Scientist: The target is a DUF1871 domain-containing protein from Bacilli, possibly just one domain of it: MYKDLEKIINKWDPVDLFPMAPKDEYKQEISDLVDICEENTEISETELSKVIKMIFENRFGKEVIFKKNELEIAKKIISVIR

The starting nanobody, numbered sequentially along its chain, is: QVQLVESGGGLVQAGGSLRLSCAVSGRTSVILAKGWFRQAPGKEREFVATISIIGGSTLYADSVKGRFTISRDTAKNMVFLQMNSLKIEDTALYYCAVQSLGSGGDAGEASSYRYWGQGTQVTVSS

Predicted complex (target, then binder):
Amino acid sequence: MYKDLEKIINKWDPVDLFPMAPKDEYKQEISDLVDICEENTEISETELSKVIKMIFENRFGKEVIFKKNELEIAKKIISVIR
Amino acid sequence: QVQLVESGGGLVQAGGSLRLSCAVSGRTSVILAKGWFRQAPGKEREFVATISIIGGSTLYADSVKGRFTISRDTAKNMVFLQMNSLKIEDTALYYCAVQSLGSGGDAGEASSYRYWGQGTQVTVSS
Repeated sequence: MYKDLEKIINKWDPVDLFPMAPKDEYKQEISDLVDICEENTEISETELSKVIKMIFENRFGKEVIFKKNELEIAKKIISVIR
Repeated sequence: QVQLVESGGGLVQAGGSLRLSCAVSGRTSVILAKGWFRQAPGKEREFVATISIIGGSTLYADSVKGRFTISRDTAKNMVFLQMNSLKIEDTALYYCAVQSLGSGGDAGEASSYRYWGQGTQVTVSS
């Protein structure tokens, strides 16, 4: 699960950290998403979209997030874990 | 519907140990945390311990730190409370609760927990 989510989150790069940051800069957010998906195996796209938003805003703050298409990202995540 | 069923309560002598279990089944929203609260007769429900789903971080009431340990088993969808060095003042009805997405509030606040079990009695005798 982690590696599949890592590909999605790193390509998304909502804070625009790459290429300057290390490739594992989002590891905590990816691990948090793994924890939520493992605990909540029937999570919906809209629910996961809200969780993604919460995780990234808590870590980085609202003002530094350039991409806000969490629903598209939630759909991609669900498509690889189900 | 979410259902929470506590077990493992009972009568124990002061200084003894008990392990409470809570089985969580069903769901209507995302579970963010699982916790334990307790209520003694004539008192308000008080926070005991919580474990966050994200990162697995734990929070304890000051009165139980070092004596109680919260843990979970994701595969079995269970949460546990290991209670050591029990005191007479630990006597209470112990409730399992879950915090869900959209509840809002502090992890130590009962109002941030949407779903509750019926409780299991712990009685500590001298």

Colleague: Every structure and outcome here is a computed prediction, with no experiment behind it.

Scientist: The first candidate is Leu101Met, in the binder's CDR3, where the leucine rests against the target's Lys50. Is it predicted to bind worse than the starting design?

Colleague: Yes, it is worse, so the leucine stays. Methionine keeps Lys50 and also reaches the target's Glu47, while binder Arg72 gains a salt bridge to target Asp35. Those additions don't explain the decline, though a flexible chain may fit less snugly than branched leucine.

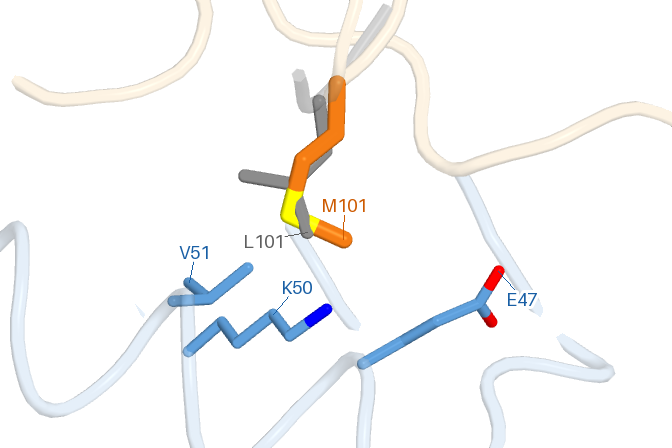
Leu101Met beside target Glu47, Lys50 and Val51, with the old side chain gray, the new one orange and the target's residues blue. Only one of the repeated predictions is pictured each time, with dashes for its possible hydrogen bonds; the discussion ignores those that don't recur across predictions.

Scientist: Consider Leu32Ser in CDR1, where the leucine touches the target's Met54. Does it raise, lower or preserve predicted binding?

Colleague: It lowers it sharply, and no reliable bound arrangement emerges. Small, polar serine probably cannot replace leucine's hydrophobic contact with the methionine.

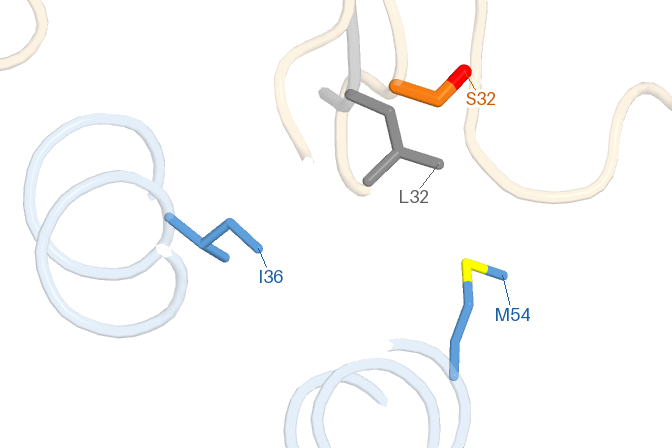
Leu32Ser with target Ile36 and Met54.

Scientist: The binder's Gln99, in CDR3, has no consistent contact with the target. Would Gln99Leu strengthen the modelled grip?

Colleague: No, it stays roughly where it was, and the glutamine is kept. Leucine makes no lasting contact either, so its hydrophobic surface apparently has nothing on the target to cover.

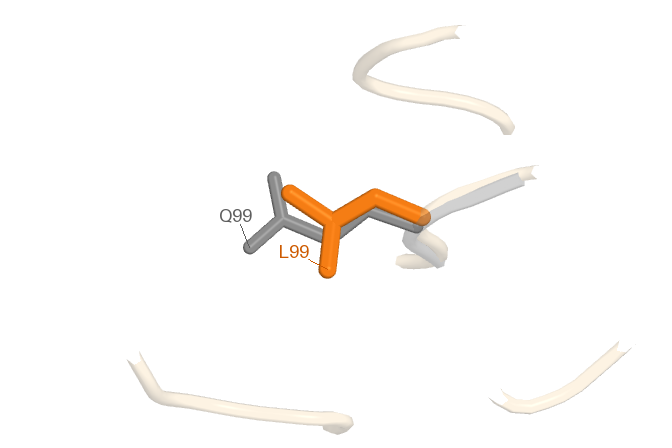
Gln99Leu, with no target residue near enough to draw.

Scientist: In CDR2, Ile53 lies against the target's Ile36 and Glu39. If Ile53Val were the only difference, would predicted binding remain the same?

Colleague: No, it would increase, and this becomes the working design. Valine keeps both contacts and adds the target's Asp35. It is still branched and hydrophobic but one carbon smaller, which may let the loop settle closer to the target's helix.

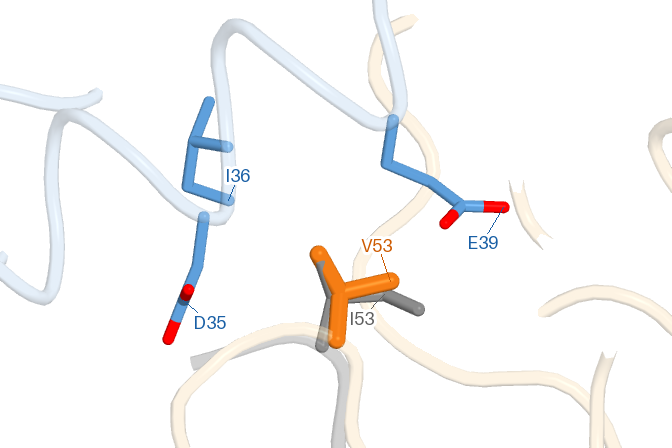
Ile53Val with target Asp35, Ile36 and Glu39.

Scientist: The binder's Gly55, also in CDR2, hydrogen-bonds through its backbone to the target's Asp35. Is Gly55Thr predicted to be worse than the working design?

Colleague: Yes, far worse, with no convincing placement on the target. Threonine branches right beside the backbone, which may hinder the loop shape that this bond needs. Glycine stays for now.

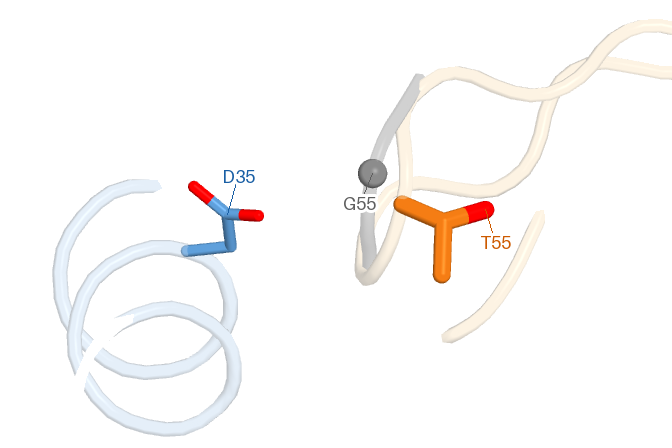
Gly55Thr near target Asp35, with the variant laid onto the earlier design's pose.

Scientist: Take Ser52Pro, at a CDR2 serine that doesn't steadily touch the target. Does predicted binding rise, fall or hold?

Colleague: It falls. Proline makes no steady contact either. Binder Ile31 gains a contact with target Glu39, but the backbone bond from binder Gly55 to target Asp35 disappears. The rigid ring probably reshapes the loop, so even a residue off the interface can matter.

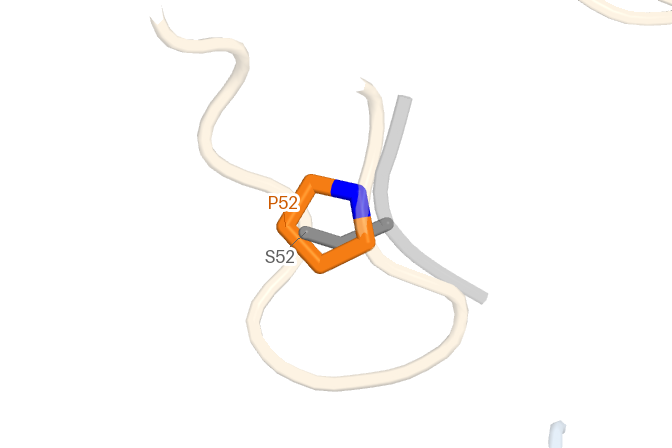
Ser52Pro, with no target residue close enough to show.

Scientist: The binder's Val53 sits against the target's Asp35, Ile36 and Glu39. Would Val53Tyr tighten the predicted grip?

Colleague: No, it weakens it. Tyrosine keeps Ile36 and Glu39, even hydrogen-bonding to the latter, but loses Asp35. Binder Val30 and Ile31 pick up contacts, while binder Ile54 slides from target Asp32 and Ile36 to Met54, and Gly55 loses its backbone bond. The ring seems to push CDR2 out of position, costing more than the new bond repays.

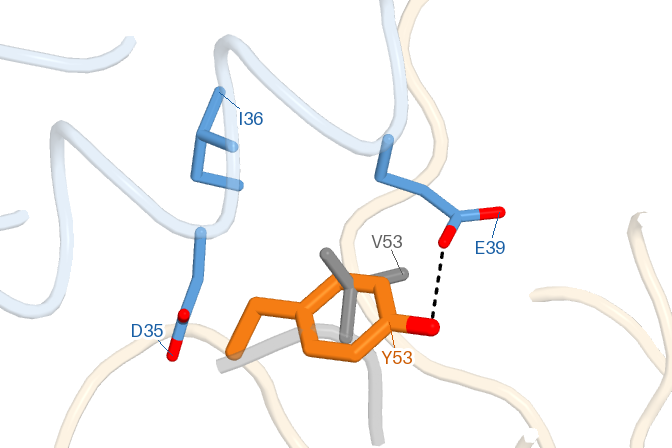
Val53Tyr with target Asp35, Ile36 and Glu39.

Scientist: In CDR1, Val30 nestles among the target's Ile36, Ile43, Glu47 and Val51. With Val30Tyr as the only change, would computed binding stay the same?

Colleague: No, it would drop steeply, leaving no trustworthy model of the complex. Valine occupies a mostly hydrophobic hollow that is probably too small for tyrosine.

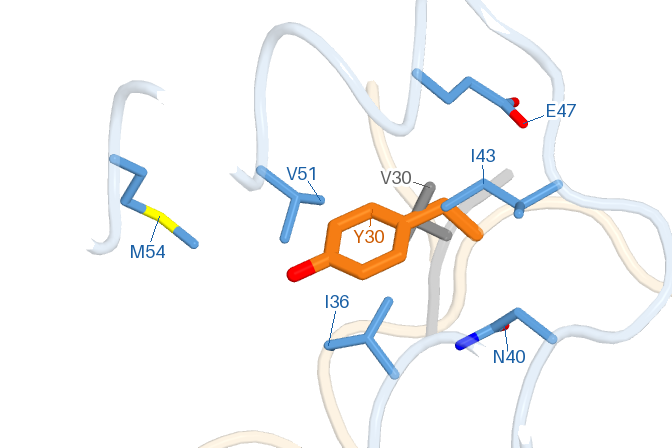
Val30Tyr among target Ile36, Asn40, Ile43, Glu47, Val51 and Met54.

Scientist: Back to the binder's Val53, against target Asp35, Ile36 and Glu39. Is Val53His expected to bind worse than the working design?

Colleague: Yes, much worse. Histidine touches Ile36 and hydrogen-bonds to Glu39, but loses Asp35. Binder Ile54 leaves target Asp32 and Ile36 for Met54 and Asn58. Binder Leu32 gains contact with Met54, while Ile31 loses its backbone bond to target Asn40. Histidine is smaller than tyrosine, so size alone can't be the explanation; the site seems to prefer a compact, nonpolar side chain to either ring.

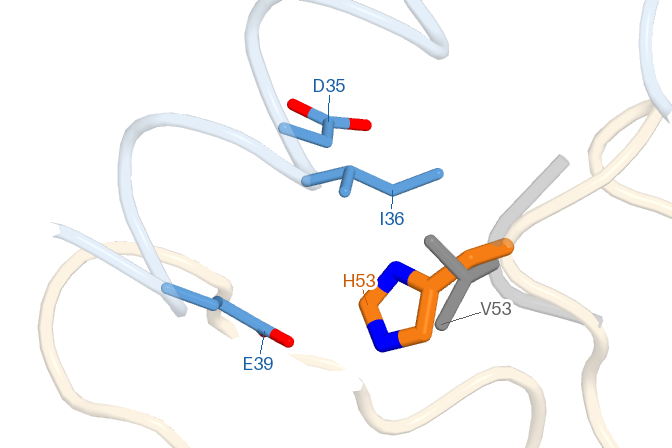
Val53His with target Asp35, Ile36 and Glu39, the old binder laid onto the new pose.

Scientist: Consider Ile31His in CDR1, where the isoleucine's backbone makes that hydrogen bond to the target's Asn40. Does it raise, lower or preserve modelled binding?

Colleague: It lowers it greatly, and the binder finds no dependable position. Histidine has the same backbone atoms, so the contact doesn't explain this. Isoleucine's side chain may help hold the loop in shape.

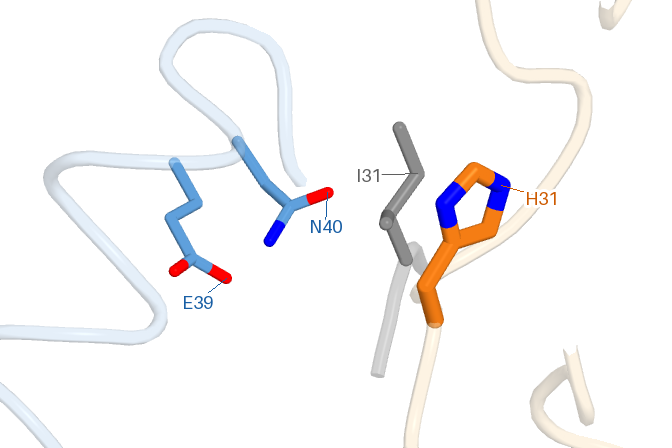
Ile31His with target Glu39 and Asn40.

Scientist: Would Gly55Arg, replacing the binder glycine whose backbone bonds to target Asp35, strengthen the predicted grip?

Colleague: Yes, it strengthens it, and it joins Val53 in the working design. Arginine keeps the backbone bond, leans on the target's Gln28 and forms a salt bridge with its Asp32. So glycine isn't essential. Unlike threonine, arginine is unbranched near the backbone, and its long, positive side chain likely suits this acidic stretch of helix.

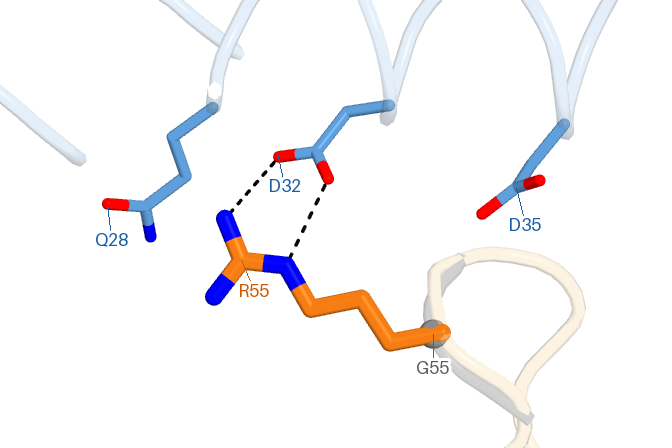
Gly55Arg with target Gln28, Asp32 and Asp35.

Scientist: The binder's Ser29, in CDR1, only grazes the target's Asn40 and Glu47. If Ser29Thr were the sole difference, would predicted binding remain the same?

Colleague: Yes, about the same, so serine stays. Threonine brushes the same two residues just as lightly, and its extra methyl group seems neither to help nor to obstruct.

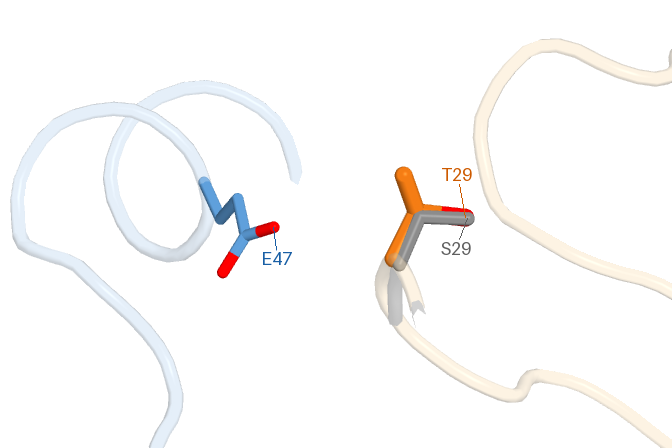
Ser29Thr near target Glu47.

Scientist: Ser29Gln puts a longer side chain at that same glancing contact with Asn40 and Glu47. Is it predicted to be worse than the working design?

Colleague: No, it is about equivalent, and it isn't adopted. Despite its reach, glutamine still only skims both residues. The position probably lies at the rim of the interface, with room for different polar side chains.

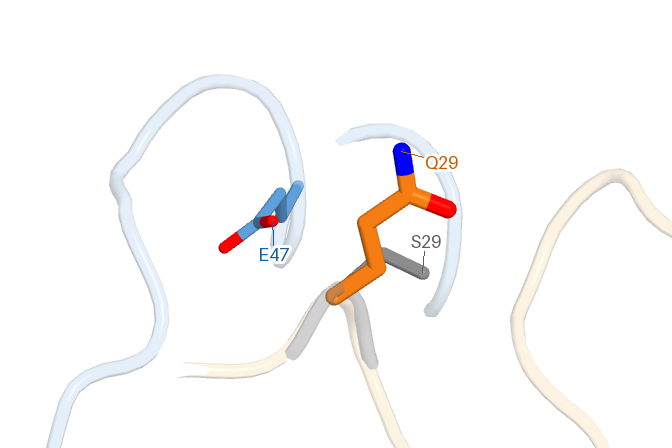
Ser29Gln near target Glu47.

Scientist: In the working design, Leu101 touches the target's Lys50 and Val51. Does Leu101Val raise, lower or preserve expected binding?

Colleague: It lowers it substantially. Valine has no stable contact with the target. It is hydrophobic too, but probably too short to reach Val51 and the carbon chain of Lys50.

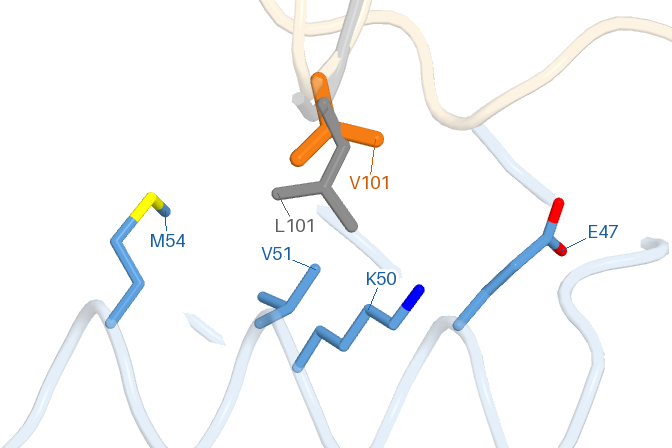
Leu101Val with target Glu47, Lys50, Val51 and Met54.

Scientist: Would Leu101Asp, replacing the same leucine against target Lys50 and Val51, give a stronger grip in the predictions?

Colleague: No, a weaker one. Aspartate makes no lasting contact, and no salt bridge to Lys50 appears. It is short and charged, and the target's nearby Glu47 may repel it. The contacts don't explain why valine suffers more, but together with methionine, these results suggest that leucine's length and shape both count.

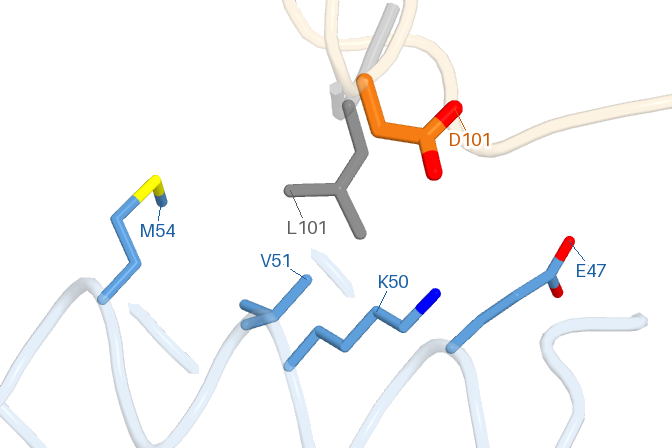
Leu101Asp with target Glu47, Lys50, Val51 and Met54.

Scientist: The binder's Arg55 touches target Gln28, pairs with Asp32 and bonds through its backbone to Asp35. With only Arg55Phe changed, would modelled binding remain the same?

Colleague: No, it would decrease. Phenylalanine loses all three and meets the target's Asn58 instead. Binder Ile54 shifts from Asp32 toward target Val51 and Met54. In the binder's framework, Arg72 gains a salt bridge to Asp35, but Thr74 loses its hydrogen bond to Glu39. Without the positive charge, the loop apparently drifts from the acidic patch.

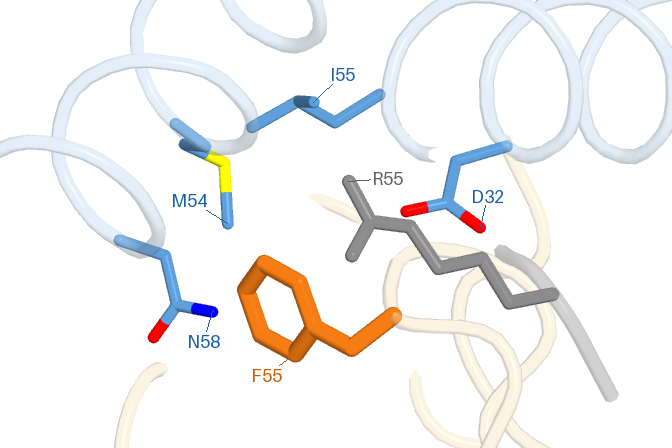
Arg55Phe with target Asp32, Met54, Ile55 and Asn58, the old binder laid onto the new pose.

Scientist: In CDR1, Arg27 forms a salt bridge with the target's Glu47. Is Arg27His predicted to bind worse than the working design?

Colleague: No, it is roughly equivalent, and arginine is retained. Histidine gives up the salt bridge and hydrogen-bonds to the target's Glu42. One polar contact seems able to stand in for another here.

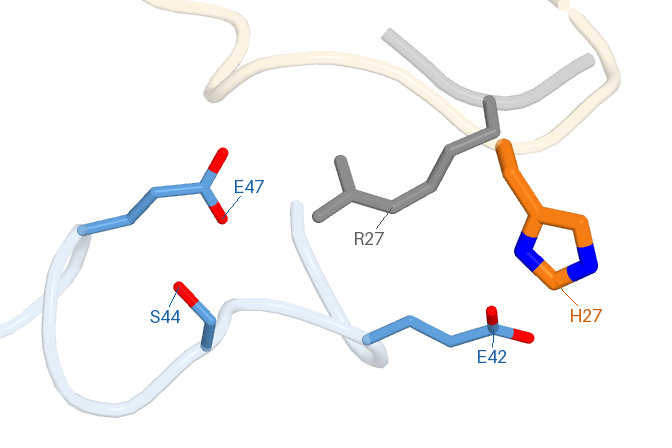
Arg27His with target Glu42, Ser44 and Glu47.

Scientist: Consider Arg55Tyr, again replacing the binder arginine that engages target Gln28, Asp32 and Asp35. Does predicted binding rise, fall or hold?

Colleague: It falls a long way. Tyrosine abandons those partners for the target's Ile55 and Asn58. Binder Ile54 again trades Asp32 for Val51 and Met54, and binder Val30 gains target Asn40. As with phenylalanine, new packing doesn't appear to make up for the lost salt bridge and backbone bond. Why tyrosine does worse is unclear from the contacts.

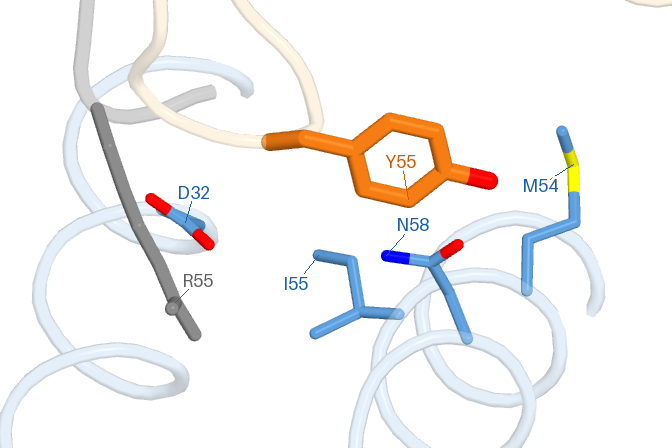
Arg55Tyr with target Asp32, Met54, Ile55 and Asn58, the old binder laid onto the new pose.

Scientist: Which design comes out best overall?

Colleague: The one carrying Ile53Val and Gly55Arg. It is predicted to bind far better than the start, though confidence in its interface is only moderate. Its sequence is: QVQLVESGGGLVQAGGSLRLSCAVSGRTSVILAKGWFRQAPGKEREFVATISVIRGSTLYADSVKGRFTISRDTAKNMVFLQMNSLKIEDTALYYCAVQSLGSGGDAGEASSYRYWGQGTQVTVSS

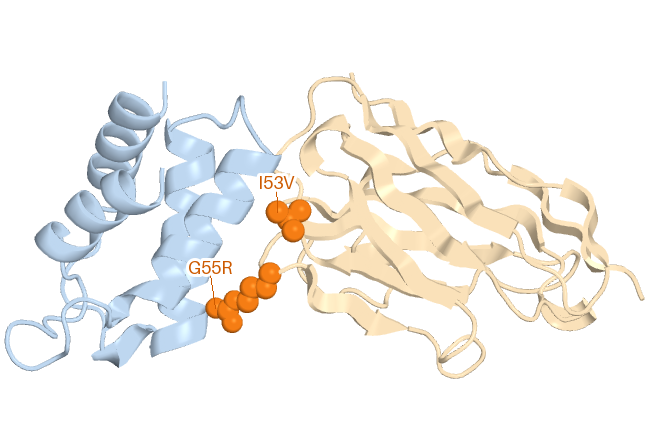
The whole final complex, with the target pale blue, the binder pale orange and the side chains that differ from the start as orange spheres.

Scientist: So what does this target want from a binder?

Colleague: The predictions favor closely fitted hydrophobic side chains, flanked by positive charges. On the binder, that means compact Val30 against target Ile43, Glu47 and Val51, Leu32 against Met54, and Leu101 reaching Lys50 and Val51. In CDR2, they favor small Val53 against target Ile36 and Glu39, and Arg55 pairing with Asp32. Backbone bonds from binder Ile31 to Asn40 and from Arg55 to Asp35 look worth preserving.

Binder Ile54 also lies against target Asp32, Ile36 and Ile55, while binder Lys34 and Thr74 engage Glu39, though no candidate varies those three. Binder positions 27, 29 and 99 tolerate the swaps tried without gaining from them.

The predictions argue against aromatic rings at binder positions 30, 31, 53 and 55, threonine at 55, proline at 52, serine at 32, and methionine, valine or aspartate at 101. They favor an added contact when the loop keeps its existing hold, as with Val53 and Arg55, over one that comes with a displaced loop.